The target is a calcineurin-like phosphoesterase domain-containing protein from Bacteroides.

Target sequence, possibly a single domain: MRYYLEYKMNHSNTFSLSFPEAKTIIVSGDIHGDFNQLVFKLCIQYKLTDTLLIVAGDCGFGFEKKEYYEQMVRRNTKRMNQANNWIVFVRGNHDNPVYFEGTTFSYKRFIAVPDYTILQACNHSILCVGGAISIDRNYRINE

Starting nanobody, numbered sequentially along the chain: QVQLQESGGGLVQPGGSLRLSCAASGTDFEYRSMGWYRQAPGKERELVASIIPDVGTKYAESVEGRFTISRDNVKNTLYLQMNSLKPEDTAMYYCRDDPRESWGQGTQVTVSS

Modelled complex:
């Protein structure tokens, strides 16, 4: 374990993100593109605060235009700020991987992270590893 | 709309320092990740440093320990402090609003004796 983490920390493309104010970590499965409902559940229905939510399944990236996801962030950022909540997305097998390159979808409260990103929260180090590499090209953006 | 204007480039000797600034106009600067990128002649544009507000920074391996990215949300300005400059740091440096994929016009950094 220790040598693996040292290896990852020495790579220039490895992200390390810190959430020192987070008091709770929640891991969720698939959300299937229901981003607005996810924020509603987190902040309004369950009234969670100071929470890092990690989505560790198919998120729904790539099934809408890029503007859709930007508008989702814009719509929900104030509520996430007021609750002091964060959502980190880990690539699922059916997600478009372009969104998980580290800079493509990266906002204060909503972050899609590449594989092998390390999150620091609640005195834990969390290694994020997405699904297996798919040979089905349907998930790629064909430019 | 975000408009980005870089400044602070110039000619410097190896081992020297420069501080780049990127003035951003528009709204929502405090929510968005920002980055510094560079392009040397004959090379592809590459990430130098990136910052996600309040949660993290990342650096290209070639600049880690020498460069520091920072931001000032009051002034809507992104910075890159470059220390211990080497000839291989010579490039055009660009500020980028990463989610919007918006670029500044660039500022030239030349490290030569």
């Amino acid at each position: 374990m220790r040598y693996y983490l040292e290896y990852k920390m020495n790579h220039s493309n490895t992200f390390s993100l810190s959430f020192p104010e987070a008091k709770t970590i929640i891991v969720s499965g698939d959300i299937h593109g229901d981003f607005n409902q996810l924020v509603f559940k987190l902040c309004i229905q369950y009234k969670l605060t100071d929470t890092l939510l990690i989505v560790a399944g198919d998120c729904g990236f790539g099934f809408e235009k890029k503007e859709y996801y930007e508008q989702m962030v814009r719509r929900n950022t104030k509520r996430m700020n007021q609750a002091n909540n964060w959502i980190v997305f880990v690539r699922g097998n059916h997600d478009n991987p372009v969104y998980f390159e580290g800079t493509t979808f990266s906002y204060k409260r909503f972050i899609a992270v590449p594989d092998y990103t390390i999150l620091q929260a609640c005195n834990h180090s969390i290694l994020c590893v997405g699904g297996a590499i798919s040979i089905d090209r349907n998930y790629r953006i064909n430019e | 709309q975000v408009q980005l204007q870089e400044s602070g480039g110039g000619l410097v000797q190896p081992g020297g320092s420069l501080r780049l600034s990127c003035a951003a106009s528009g709204t929502d600067f405090e929510y968005r990740s920002m980055g510094w990128y560079r392009q040397a002649p004959g090379k592809e544009r590459e990430l130098v440093a990136s910052i996600i507000p309040d949660v993290g920074t990342k650096y290209a391996e070639s600049v880690e320990g020498r460069f520091t990215i920072s931001r000032d949300n009051v002034k809507n300005t992104l910075y890159l402090q470059m220390n211990s400059l080497k000839p291989e740091d010579t490039a055009m440096y660009y500020c980028r609003d990463d989610p919007r994929e918006s670029w500044g016009q660039g500022t030239q950094v030349t490290v030569s004796s």

Every structure and outcome here is a computed prediction, and none is a measurement.

## Candidate 1: Tyr31Gln/Arg100Ser

The binder's Tyr31, in CDR1, rests against target Thr77 and Asn81 and shares a backbone hydrogen bond with Lys108. Its Arg100, in CDR3, forms a salt bridge with target Glu70 but lies near the like-charged Arg74. What does Tyr31Gln/Arg100Ser do to affinity?

Prediction: It raises it, and this becomes the baseline. Gln31 keeps the Thr77 and Lys108 contacts and hydrogen-bonds to Asn81, while Ser100 makes no lasting contact. Binder Arg32 also loses its bridge to Glu70, and Ser33 a hydrogen bond to target Ser106. Amide pairing or relief of repulsion could explain the gain, but neither edit is isolated.

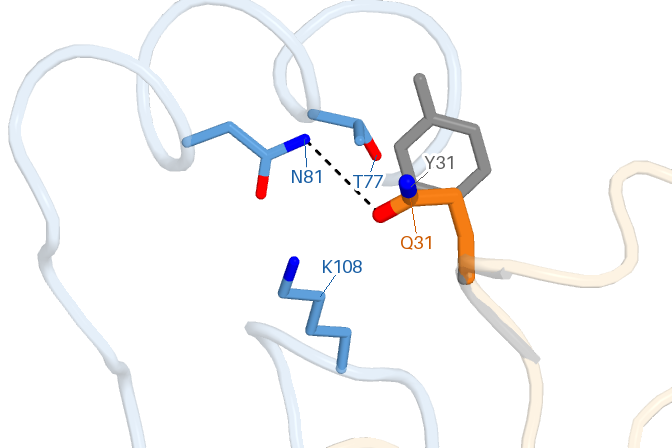
Tyr31Gln with the old side chain gray, the new one orange, and target Thr77, Asn81 and Lys108 blue. The close-ups each come from a single predicted structure, whose polar contacts are dashed; a bond that most other predictions lack is treated as absent in the text.

## Candidate 2: Gln31Ser

Binder Gln31 touches target Thr77, Asn81 and Lys108. Might Gln31Ser bind more poorly?

Prediction: Yes, far more poorly. No reliable bound structure emerges. Serine is probably too short to reach the helix bearing Thr77 and Asn81, as tyrosine and glutamine do.

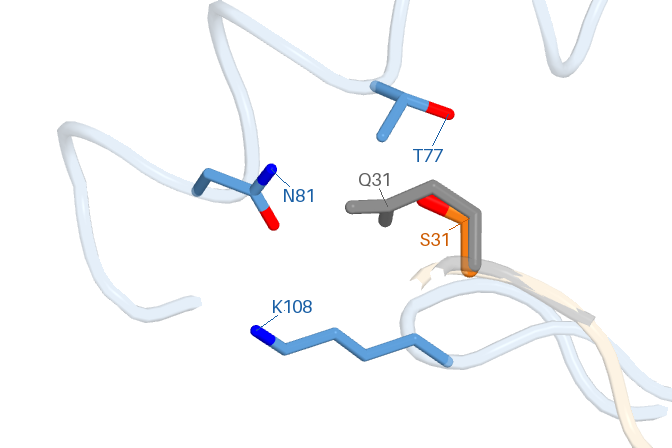
Gln31Ser beside target Thr77, Asn81 and Lys108.

## Candidate 3: Glu30Pro/Ser50Tyr

Binder Glu30, in CDR1, grazes target Lys108, and Ser50, in CDR2, grazes Thr103. Would Glu30Pro/Ser50Tyr be a stronger or a weaker binder?

Prediction: Weaker, it seems. Pro30 remains peripheral and Tyr50 lies against target Phe15 and Thr103, but binder Ser33 trades its backbone pairing with Ser106 for another hydrogen bond. Either edit might disturb CDR1's fit.

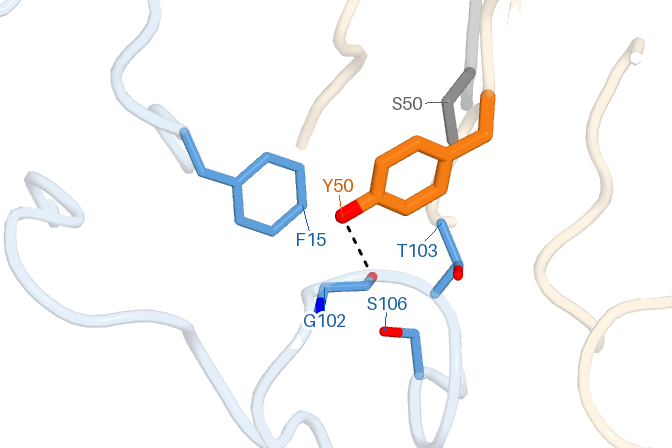
Ser50Tyr among target Phe15, Gly102, Thr103 and Ser106.

## Candidate 4: Ser100Gly

Binder Ser100 has no persistent contact with the target. Suppose Ser100Gly were introduced: what would happen to binding?

Prediction: It would likely improve, so the baseline now includes Gly100. Glycine makes no steady contact either, but binder Ile52 now meets target Leu17, and framework Glu61 meets Ser12. Extra backbone freedom may let CDR3 turn more comfortably.

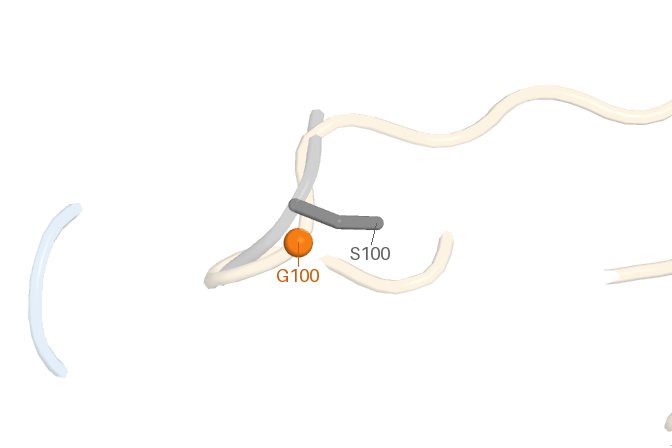
Ser100Gly, with no target residue close enough to draw.

## Candidate 5: Pro99Tyr

Binder Pro99, in CDR3, sits against target Tyr107, and its backbone hydrogen-bonds to Lys66. What does Pro99Tyr do to affinity?

Prediction: It reduces it sharply. The binder's placement becomes uncertain. Proline probably holds the turn while offering a compact surface to Tyr107, a job ill suited to a bulky, more mobile tyrosine.

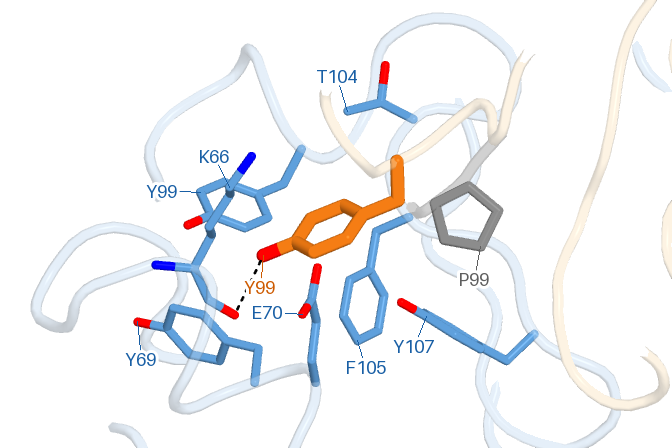
Pro99Tyr with target residues including Lys66, Glu70 and Tyr107.

## Candidate 6: Arg96Asp

Binder Arg96, at the base of CDR3, only brushes target Thr103. Might Arg96Asp bind more poorly?

Prediction: Yes, much poorer binding is expected. No dependable complex is found, which so faint a contact cannot explain. Arginine may instead support its own acidic loop.

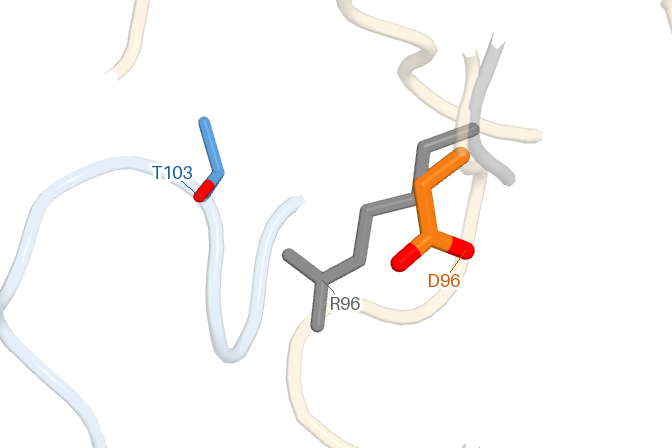
Arg96Asp near target Thr103.

## Candidate 7: Gln31His/Ser33Asn

Binder Gln31 hydrogen-bonds to target Asn81 and touches Thr77 and Lys108, while nearby Ser33 nestles against Ser106, backbone bonded to backbone. Would Gln31His/Ser33Asn be stronger or weaker?

Prediction: Much weaker, it seems. The binder cannot be positioned with confidence. Histidine might lose glutamine's hydrogen bond, or asparagine might crowd Ser106; the two effects cannot be separated.

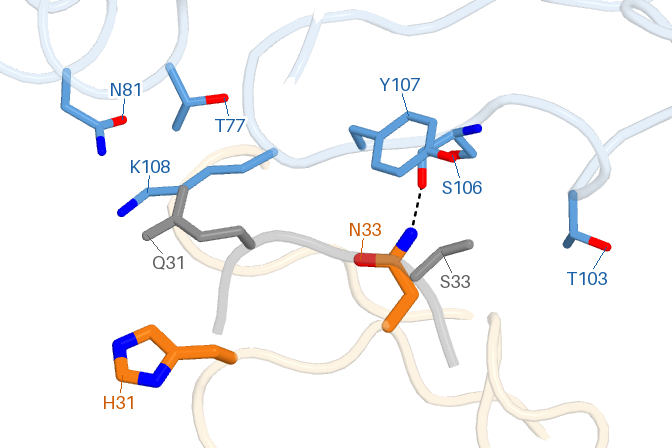
Gln31His/Ser33Asn with target residues including Thr77, Asn81, Ser106 and Lys108.

## Candidate 8: Pro53Arg

Binder Pro53, in CDR2, leans on target Lys108. What would happen to binding with Pro53Arg?

Prediction: It would probably weaken greatly. No trustworthy arrangement results. The edit removes a ring that may shape the loop, and puts a positive charge beside a lysine.

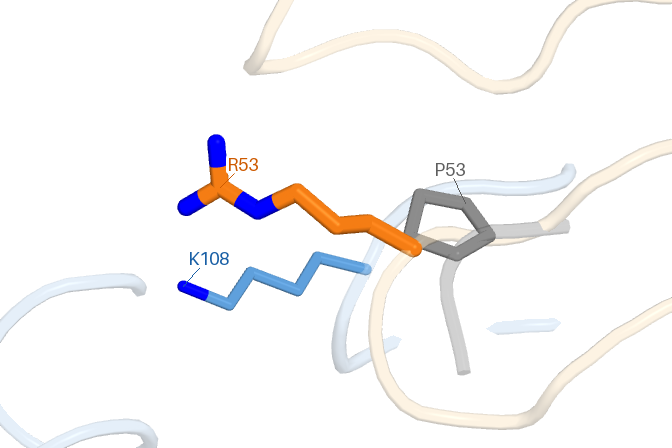
Pro53Arg beside target Lys108.

## Candidate 9: Ser33Ile

Binder Ser33 lies close enough to target Ser106 for their backbones to pair. What does Ser33Ile do to affinity?

Prediction: It lowers it severely. The bound position is left unresolved. A branched, nonpolar side chain probably cannot fit where the chains approach so closely.

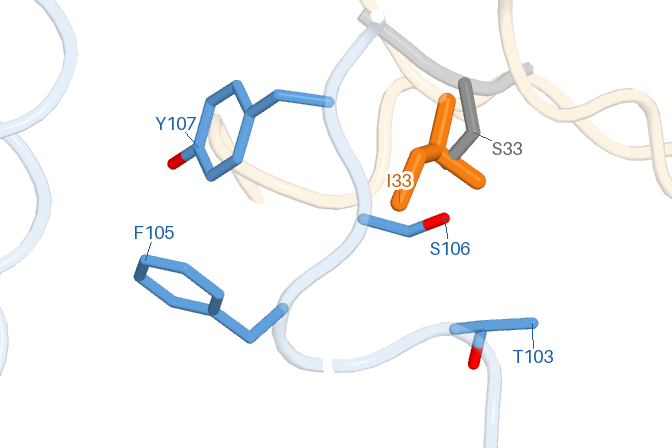
Ser33Ile laid onto the earlier design's pose, with target Thr103, Phe105, Ser106 and Tyr107.

## Candidate 10: Pro53Val

Binder Pro53 touches target Lys108, which also forms a salt bridge with binder Asp54. Might Pro53Val bind more poorly?

Prediction: Yes, by a wide margin. Val53 touches Tyr107 and Lys108, and binder Gln31 and Val55 gain contacts, but the Asp54 bridge disappears, as does Ile52's contact with target Ile111. Since charged and neutral replacements both fare badly, proline's hold on the loop is the likelier explanation.

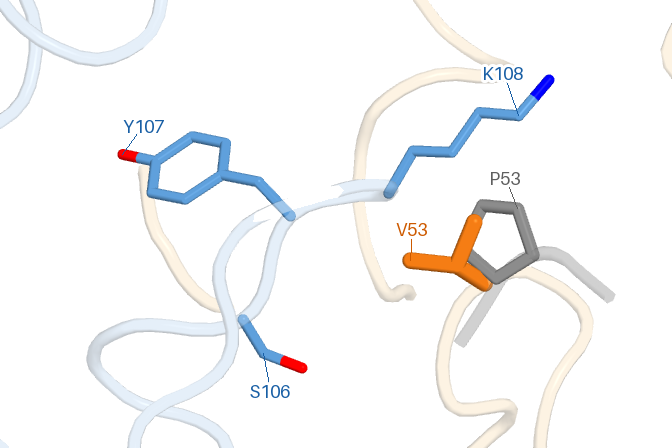
Pro53Val with target Ser106, Tyr107 and Lys108.

## Candidate 11: Arg96Val

Binder Arg96 makes only glancing contact with target Thr103. Would Arg96Val be stronger or weaker?

Prediction: Far weaker, it seems. Val96 has no stable target contact, and binder Val55 gains one with Leu17, neither of which explains the drop. Charge reversal is evidently unnecessary for the loss, so arginine itself may help organize CDR3.

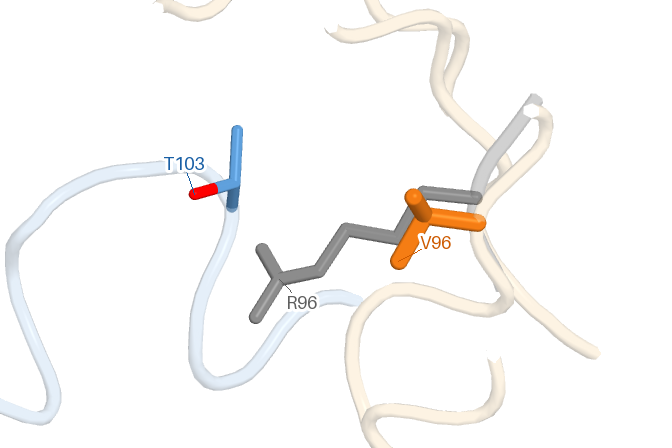
Arg96Val near target Thr103.

## Candidate 12: Gly56Arg

Binder Gly56, in CDR2, skims target Ser16 and Leu17. Suppose Gly56Arg were introduced: how would binding respond?

Prediction: It would probably fall steeply. Arg56 meets target Leu17, and binder Val55 gains Leu17 and Ile111. However, Ile52, Lys58 and Glu61 lose target Leu17, Phe15 and Ser12, respectively. The added bulk may lever CDR2 away from this stretch.

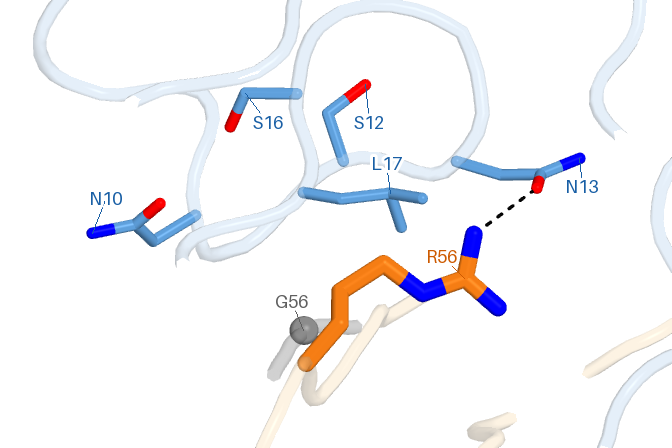
Gly56Arg with target Asn10, Ser12, Asn13, Ser16 and Leu17.

## Candidate 13: Ile52Leu

Binder Ile52, in CDR2, contacts the nonpolar target residues Leu17 and Ile111. What does Ile52Leu do to affinity?

Prediction: It leaves it about the same, and the baseline keeps isoleucine. Leu52 retains Ile111 and exchanges Leu17 for Ser106 and Tyr107. This patch apparently accepts either shape of a similarly sized hydrophobic group.

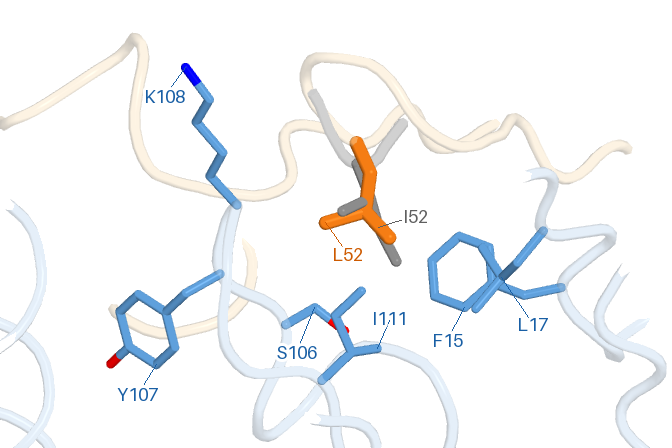
Ile52Leu with target residues including Leu17, Ser106, Tyr107 and Ile111.

## Candidate 14: Asp98Asn

Binder Asp98, in CDR3, rests against target Thr103 without a salt bridge. Might Asp98Asn bind more poorly?

Prediction: No, it should bind better, and Asn98 joins the baseline. It keeps the Thr103 contact, while binder Ile52 loses Leu17, so contacts do not explain the gain. A neutral amide may be less costly than a carboxylate to shield from water.

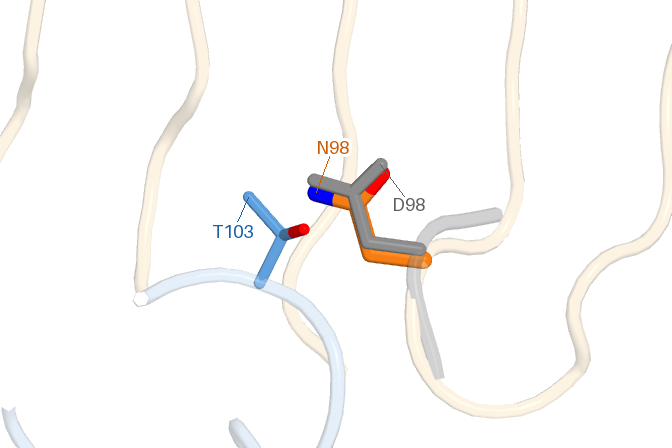
Asp98Asn beside target Thr103.

## Candidate 15: Arg32Asn

Binder Arg32, in CDR1, now lies against target Tyr107. Would Arg32Asn be stronger or weaker?

Prediction: Neither; it seems equivalent, and the baseline stands. Asn32 keeps the Tyr107 contact. Binder Gln31 loses its hydrogen bond to Asn81, while Asp54 and Val55 gain contact with target Lys108 and Leu17. With the Glu70 bridge already gone, the positive charge appears dispensable.

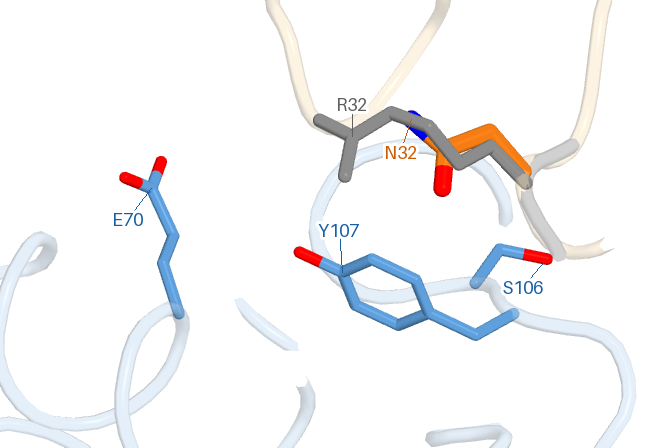
Arg32Asn with target Glu70, Ser106 and Tyr107.

## What the predictions favor

The best design is candidate 14, carrying Tyr31Gln/Asp98Asn/Arg100Gly. It has a confidently modelled interface and is predicted to bind far better than the starting nanobody.

Final sequence: QVQLQESGGGLVQPGGSLRLSCAASGTDFEQRSMGWYRQAPGKERELVASIIPDVGTKYAESVEGRFTISRDNVKNTLYLQMNSLKPEDTAMYYCRDNPGESWGQGTQVTVSS

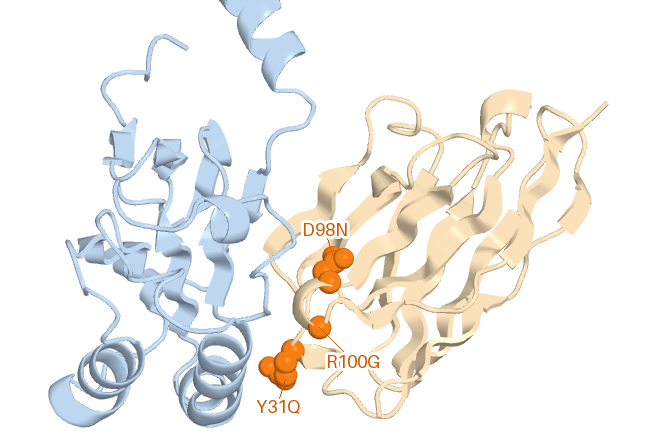
The final complex, with the target pale blue, the binder pale orange and side chains differing from the start as orange spheres.

The predictions favor a binder that fits closely along target Ser106 to Lys108. In CDR1, that means a side chain at 31 long enough to reach target Thr77 and Asn81, such as glutamine, and a small serine at 33, where the backbone pairs with Ser106. Position 32 accepts arginine or asparagine.

In CDR2, they favor isoleucine or leucine at 52 against target Ile111, proline at 53 and glycine at 56. Binder Asp54 supplies a countercharge for Lys108, Val55 meets target Ser18 and Phe19, and Lys58 and Glu61 reach the loop from Ser12 to Phe15, though these four positions are not varied.

In CDR3, they favor arginine at 96, neutral asparagine at 98 beside target Thr103, proline at 99 against Tyr107 and glycine at 100. Binder Glu101, also unvaried, pairs with target Lys66.

Avoid replacing Pro53 or Pro99, shortening 31 to serine, adding bulk at 33 or 56, or discarding Arg96 because it hardly reaches the target. In these predictions, preserving loop shape seems to matter more than adding contacts.